# Editing a minibinder against a LuxR family regulator

The target is a LuxR family transcriptional regulator from Actinomycetes.

Target sequence: MFGPRPTSILADSYLYSGRNDPGYDAFRDRVERLPNHLRATFDLLIQALPNKTIAKRLGLSEATVRSYISEIFAALGYTNRGELTITAIKAGY

Starting binder: SAMERMLNTILNLARENLEGGRFIYVVVLLDRKDARDVLKDSKKALKEARKSGKASKEEIAELERMIEKAKEDIIMFTKVIRENGKFLLANA

The predicted pose of the binder on its target:
């Protein structure tokens, strides 16, 4: 029961192949260095899931999810979901 | 600006993939909810910090900054939501 991820839907349209663009190498490097618990949250965050849904899927409180999202923003240099999600799609996530 | 980048990206996705445009629109709705939560929590924290008398001037200033940033974010995200809702509804 596997639907396409949001990034693969957009990649089939007009997204650049971010794998070869040096402008996204630093971003991809930072994402790949995220601790496992932050990476699990990042993967759901970029799917446009509400904090409540992320919390339920990961077995966390909503407060913990908010804290993890804040840590992800700090680690990746972002202040909002919109910009982060757009960059993640362009970078090939 | 961040808002201009988001509008341009959403419009490009909507032109090429309406589902992708709607996807980013939902993400911005979540961003506005986050900003509203930050505003609510920061106002409560500021009220408690002032009442306690124990908070430093620096702690109070940081809470005030968080409140102002959250207010600005809510305004910006609301504009993005309104502008993209018009486009997506017009093309549905």
């Amino acid at each position: 029961m596997f639907g396409p991820r949001p990034t693969s839907i957009l990649a089939d349209s007009y997204l650049y192949s971010g794998r070869n663009d040096p402008g996204y190498d630093a971003f991809r490097d930072r994402v790949e260095r995220l601790p496992n618990h932050l990476r699990a949250t990042f993967d759901l965050l970029i799917q446009a899931l509400p904090n409540k849904t992320i919390a339920k899927r990961l077995g966390l409180s909503e407060a913990t999810v908010r804290s993890y999202i804040s840590e992800i923003f700090a680690a990746l240099g972002y202040t909002n979901r919109g910009e982060l999600t757009i960059t993640a799609i362009k970078a090939g996530y | 600006s961040a808002m201009e980048r988001m509008l341009n990206t959403i419009l490009n996705l909507a032109r090429e993939n309406l589902e992708g445009g709607r996807f980013i629109y939902v993400v911005v709705l979540l961003d506005r909810k986050d900003a509203r939560d930050v505003l609510k929590d920061s106002k409560k924290a500021l009220k408690e910090a002032r009442k306690s008398g124990k908070a430093s001037k620096e702690e109070i200033a940081e809470l005030e900054r968080m409140i102002e940033k959250a207010k600005e974010d809510i305004i910006m995200f609301t504009k993005v939501i309104r502008e993209n809702g018009k486009f997506l509804l017009a093309n549905a």

All structures and binding changes here are computed predictions, not measurements.

## Mutant 1: R5L and D31I

Problem: The parent, meaning the best design so far, is the starting binder. Its R5, in helix 1, forms a salt bridge with target E83. Its D31, in helix 2, touches target N80 and R81 and hydrogen-bonds to the backbone of R81 and G82. How does the R5L/D31I mutant bind compared with the parent?

Solution: It is predicted to bind far more weakly, with no reliable placement on the target. Hydrophobic side chains cannot make those polar bonds, though either edit could be responsible.

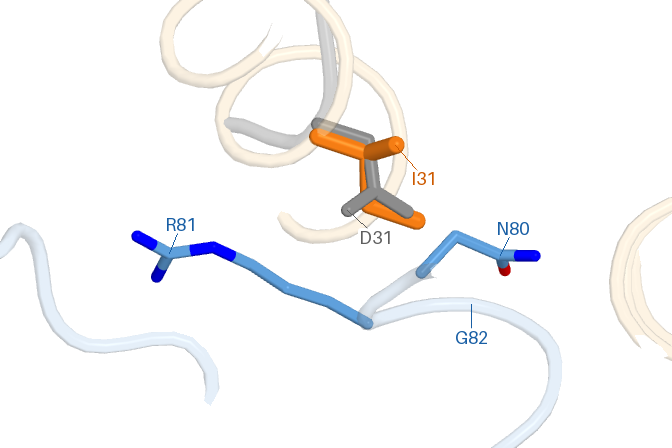
D31I on the parent's pose near target N80, R81 and G82, with the old side chain gray, the new one orange and target residues blue. These views use one predicted model apiece and draw its polar contacts as dashes; some don't hold up in repeat predictions, and the text doesn't count them.

## Mutant 2: D34Y

Problem: Binder D34, in helix 2, forms a salt bridge with target R81. Is binding preserved, improved or reduced following D34Y?

Solution: Sharply reduced, in the prediction, and the pose becomes uncertain. Tyrosine is bulky and neutral, so it probably cannot replace a carboxylate as the arginine's partner.

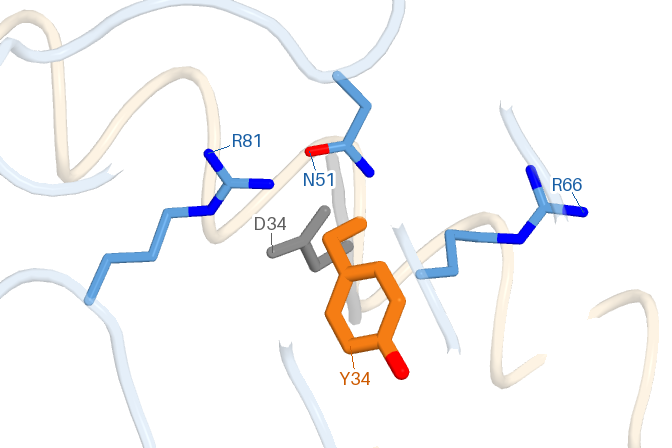
D34Y on the parent's pose, near target N51, R66 and R81.

## Mutant 3: D31H

Problem: Binder D31 hydrogen-bonds to the target backbone at R81 and G82. How would you describe the impact of D31H alone?

Solution: Strongly negative, most likely, as no dependable complex is predicted. Backbone NH groups near the start of a helix welcome a small, negative acceptor, which histidine probably imitates poorly.

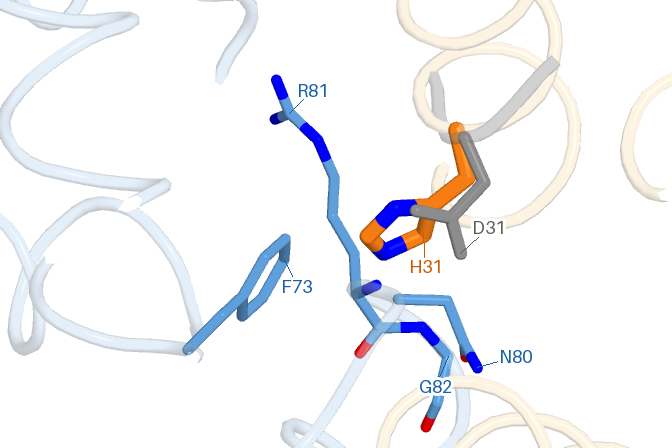
D31H on the parent's pose, near target N80, R81 and G82.

## Mutant 4: F23I and F77D

Problem: Binder F23, in helix 2, nestles among target P6, Q47, A48, T85 and I89. Binder F77, in helix 3, touches target N80. True or false: F23I with F77D strengthens binding.

Solution: False; predicted binding gets much weaker, and the new contacts are unclear. Removing both rings plausibly leaves gaps in the packing, but their separate roles are unknown.

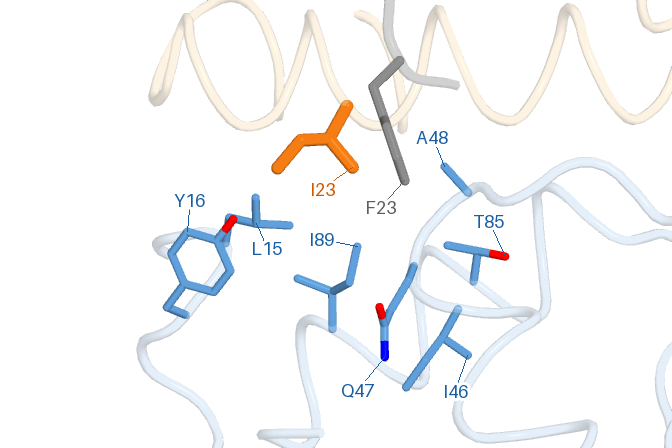
F23I with target residues including Q47, A48, T85 and I89.

## Mutant 5: V27D and D31T

Problem: Binder V27 rests against target A48, R81 and T85, one turn from the backbone-binding D31. Describe how the V27D/D31T mutant binds compared with the parent.

Solution: It is expected to bind far more weakly, and finds no convincing pose. Burying a charge at position 27 may be costly, as may losing the carboxylate at 31.

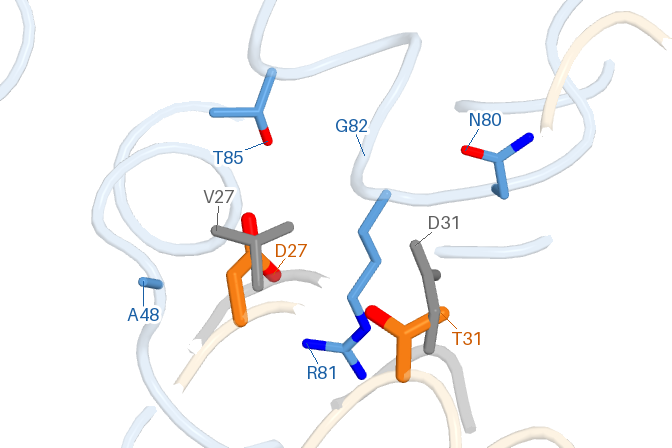
V27D and D31T on the parent's pose, near target A48, N80, R81, G82 and T85.

## Mutant 6: I10V and E16D

Problem: In helix 1, binder I10 has no lasting target contact, while E16 lies against target Y14. Is binding preserved, improved or reduced following I10V and E16D?

Solution: Greatly improved, by prediction, so this mutant becomes the parent. V10 only grazes target I86, D16 holds no regular contact, and binder I24 now reaches target T85. The shorter side chains may let the helices settle better, but the contacts do not explain so large a gain, and neither edit can be credited alone.

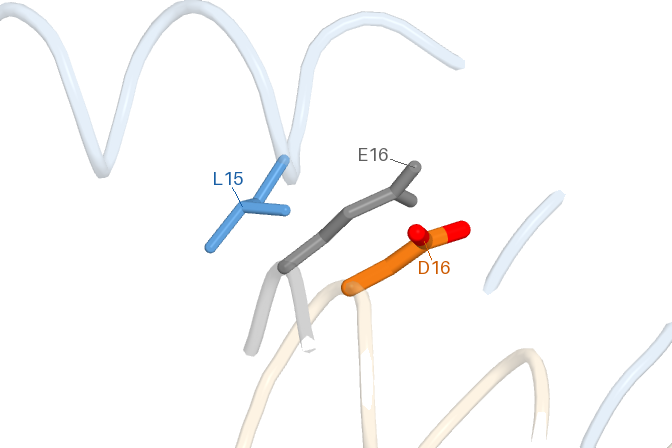
E16D near target L15, with the old binder laid onto the new pose.

## Mutant 7: R5H and D34Q

Problem: Binder R5 and D34 pair with target E83 and R81, respectively. How would you describe the impact of R5H with D34Q?

Solution: Very negative, most likely; the modelled complex is no longer trustworthy. Both replacements are polar but largely uncharged, suggesting that polarity alone cannot stand in for the salt bridges.

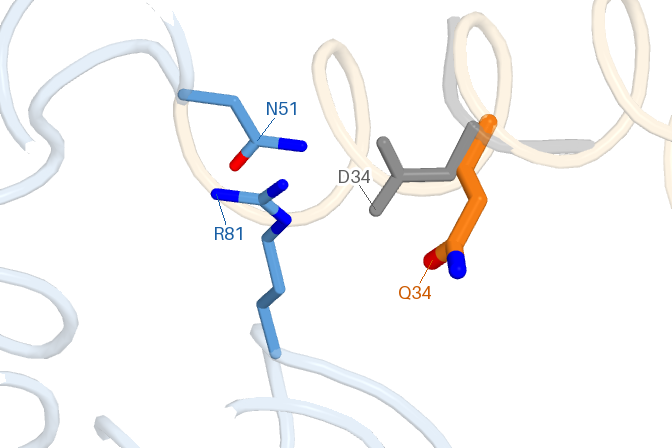
D34Q on the parent's pose, near target N51 and R81.

## Mutant 8: V10W and L30F

Problem: Binder V10 brushes target I86, and binder L30, in helix 2, fits against target A48, P50 and R81. True or false: V10W with L30F strengthens binding.

Solution: False; computed binding gets far weaker, with no settled pose. Either larger ring could crowd the interface.

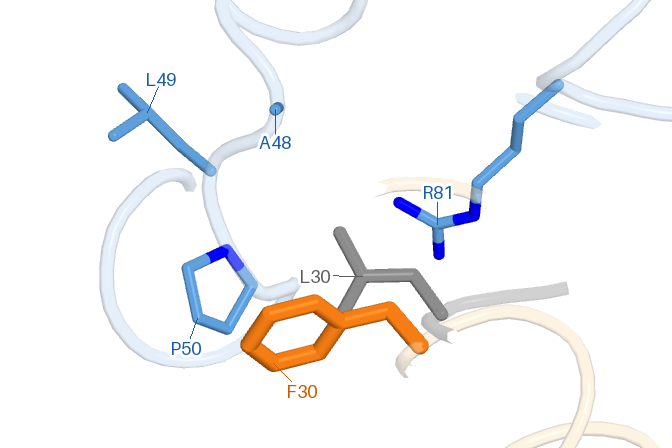
L30F on the parent's pose, near target A48, L49, P50 and R81.

## Mutant 9: E72A

Problem: Binder E72, in helix 3, makes no consistent target contact. Describe how the E72A mutant binds compared with the parent.

Solution: It is predicted to bind about as the parent does, and the edit is not kept. Alanine does not engage the target either, which probably explains the tolerance.

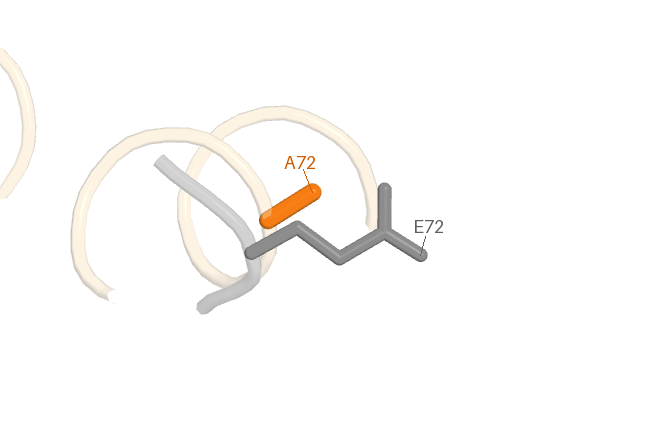
E72A, with no target residue close enough to draw.

## Mutant 10: E19T and D34A

Problem: Binder E19, in helix 2, has no regular target partner, whereas D34 pairs with target R81. Is binding preserved, improved or reduced following E19T and D34A?

Solution: Heavily reduced, in a prediction that gives no clear placement. The lost salt bridge is the natural suspect, although E19T may contribute.

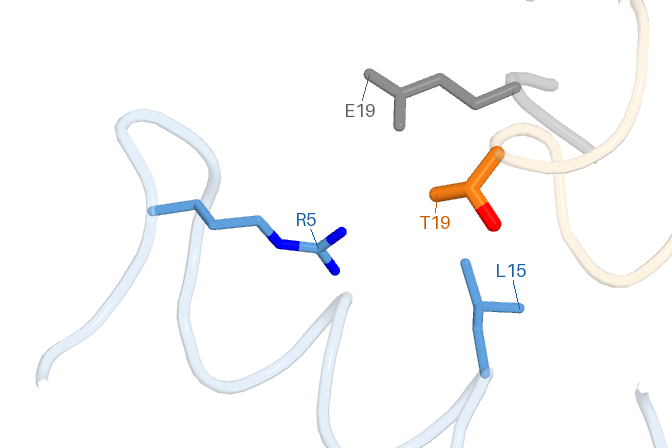
E19T on the parent's pose, near target R5 and L15.

## Mutant 11: N17Y

Problem: Binder N17, in a loop, hydrogen-bonds to target S13 in the starting design but has no stable contact in the current parent. How would you describe the impact of N17Y?

Solution: Strongly negative, most likely, with no credible pose computed. The parent's contacts do not explain this; perhaps asparagine supports the turn between helices better than tyrosine.

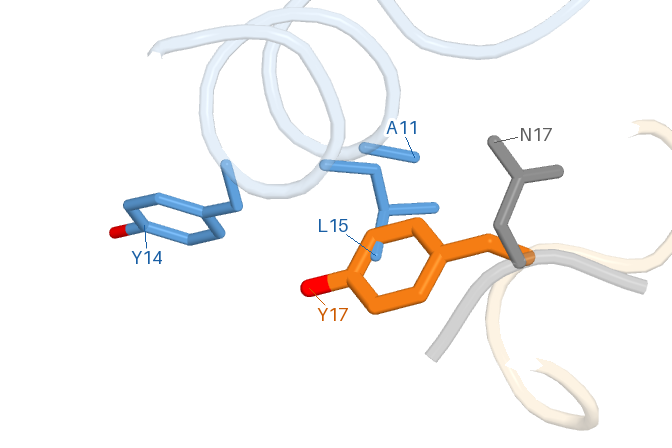
N17Y on the parent's pose, near target A11, Y14 and L15.

## Mutant 12: L30M

Problem: Binder L30 meets target A48, P50 and R81. True or false: L30M strengthens binding.

Solution: False; predicted binding gets much weaker, and the fit is unresolved. Methionine is also hydrophobic, so leucine's compact, branched shape seems to matter.

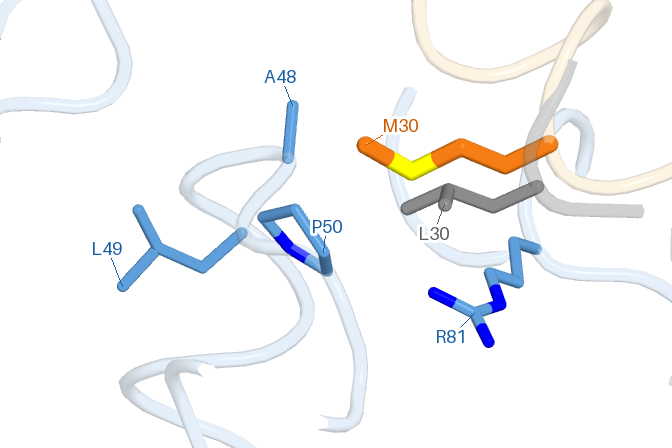
L30M near target A48, L49, P50 and R81.

## Mutant 13: D34Y

Problem: The parent, now carrying I10V and E16D, retains the bridge from its D34 to target R81. Describe how the D34Y mutant binds in this background.

Solution: Again it is predicted to bind far more weakly, without a reliable pose. The helix 1 edits apparently cannot compensate for the lost charge pair.

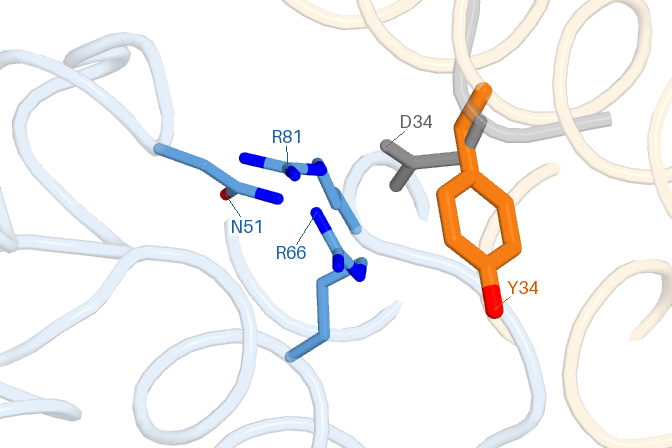
D34Y on the current parent's pose, near target N51, R66 and R81.

## Mutant 14: L30D

Problem: Binder L30 touches target R81 as well as A48 and P50. Is binding preserved, improved or reduced following L30D?

Solution: Greatly reduced, as modelled, with no well-defined complex. Despite the nearby arginine, this spot probably needs nonpolar packing that a short, charged aspartate cannot supply.

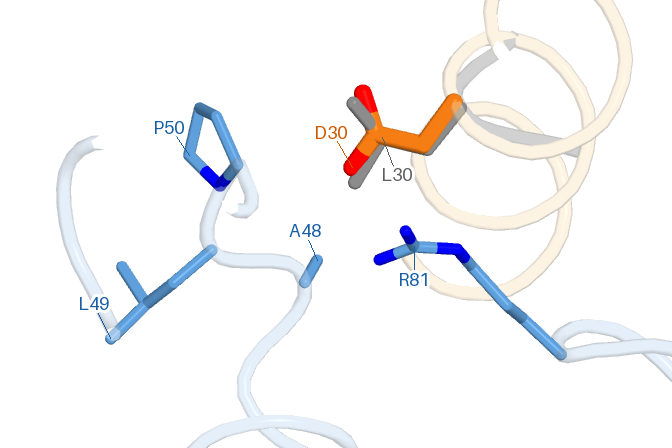
L30D on the parent's pose, near target A48, L49, P50 and R81.

## Mutant 15: T9I and L30D

Problem: Binder T9, in helix 1, leans on target I86, while binder L30 covers target A48, P50 and R81. How would you describe the impact of T9I with L30D?

Solution: Very negative, most likely; the predicted placement is doubtful. L30D alone causes a large drop, so this says little about T9I except that it offers no rescue.

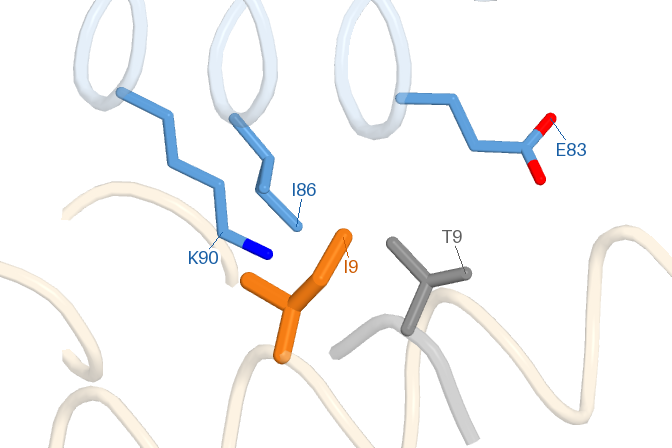
T9I on the parent's pose, near target E83, I86 and K90.

## Mutant 16: D16W

Problem: Binder D16, at the end of helix 1, has no persistent target contact. True or false: D16W strengthens binding.

Solution: False; expected binding gets far weaker, and no firm pose emerges. No lost contact accounts for this, but tryptophan may be too large here.

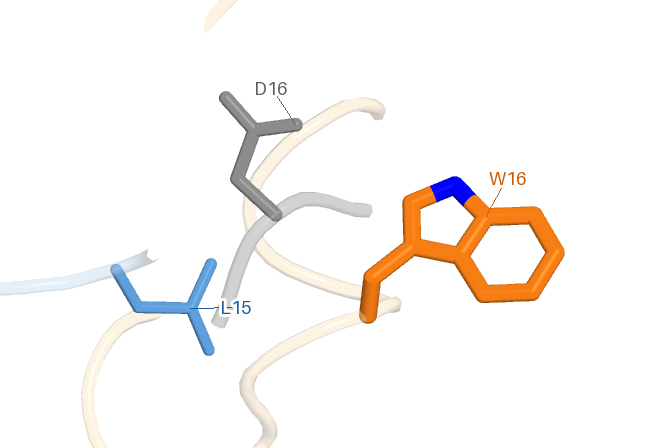
D16W on the parent's pose, near target L15.

## Mutant 17: L13F

Problem: Binder L13, in helix 1, sits against target I86. Describe how the L13F mutant binds compared with the parent.

Solution: It is predicted to bind more tightly and becomes the parent. F13 keeps target I86 and also reaches Y14, I89 and K90, while binder F23 gains contact with target T7. The ring probably fills a largely hydrophobic patch that leucine only partly covers.

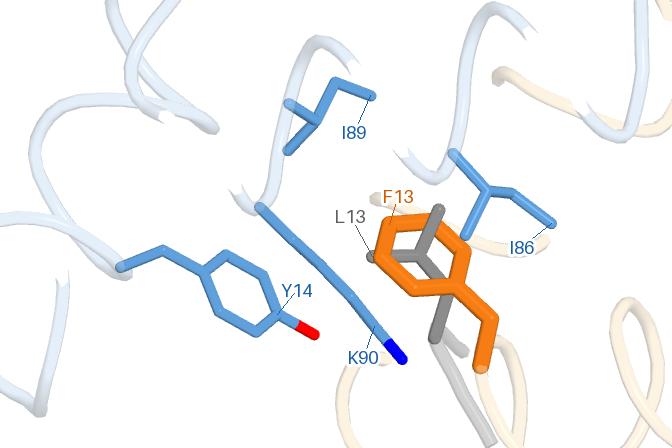
L13F among target Y14, I86, I89 and K90.

## Mutant 18: M6F and N12E

Problem: In helix 1, binder M6 touches target N80 and E83, while N12 has no sustained contact. Is binding preserved, improved or reduced following M6F and N12E?

Solution: Preserved, according to the prediction, and the parent stays. F6 keeps those neighbors and adds target G82, while E12 remains unengaged. This fairly polar patch may offer a ring little advantage.

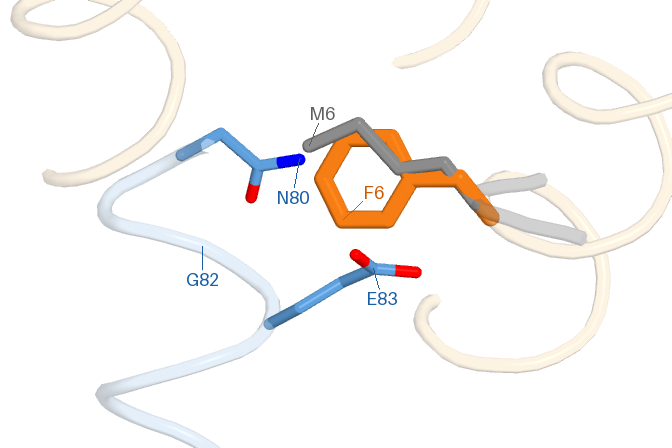
M6F near target N80, G82 and E83.

## The resulting design and what the target favors

The best design overall is mutant 17, carrying I10V, E16D and L13F. It is predicted to bind far better than the start, with a confidently modelled interface.

Final binder: SAMERMLNTVLNFARDNLEGGRFIYVVVLLDRKDARDVLKDSKKALKEARKSGKASKEEIAELERMIEKAKEDIIMFTKVIRENGKFLLANA

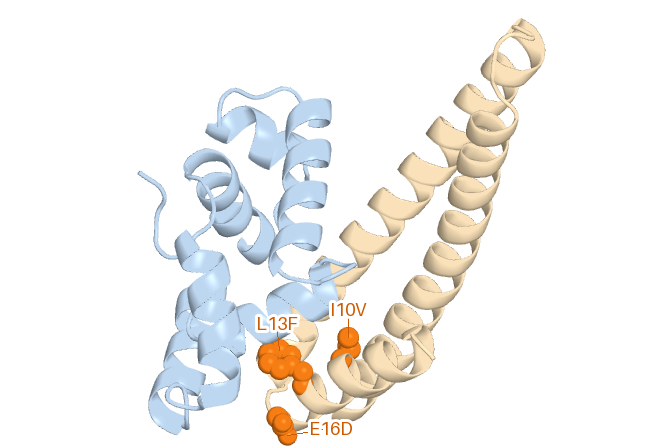
The final complex, with the target pale blue, the binder pale orange and the side chains changed by I10V, E16D and L13F as orange spheres.

On binder helix 2, the predictions favor a hydrophobic face followed by acidic residues. F23, I24 and V27 together cover the surface around target A48, T85 and I86, and leucine at 30 suits the target's A48 to P50 loop. Binder D31 accepts backbone hydrogen bonds at target R81 and G82, and binder D34 pairs with target R81. From helix 3, F77 meets target N80.

On helix 1, they favor phenylalanine at 13 and the shorter V10 and D16, taken as a pair. Binder R5 bridges to target E83, although, like T9, F23, V27 and F77, it is never edited alone. Binder positions 6, 12 and 72 tolerate the edits tried.

The predictions argue against replacing the binder's aspartates at 31 and 34, exchanging its L30 even for methionine, or placing large aromatic side chains at 16 and 17.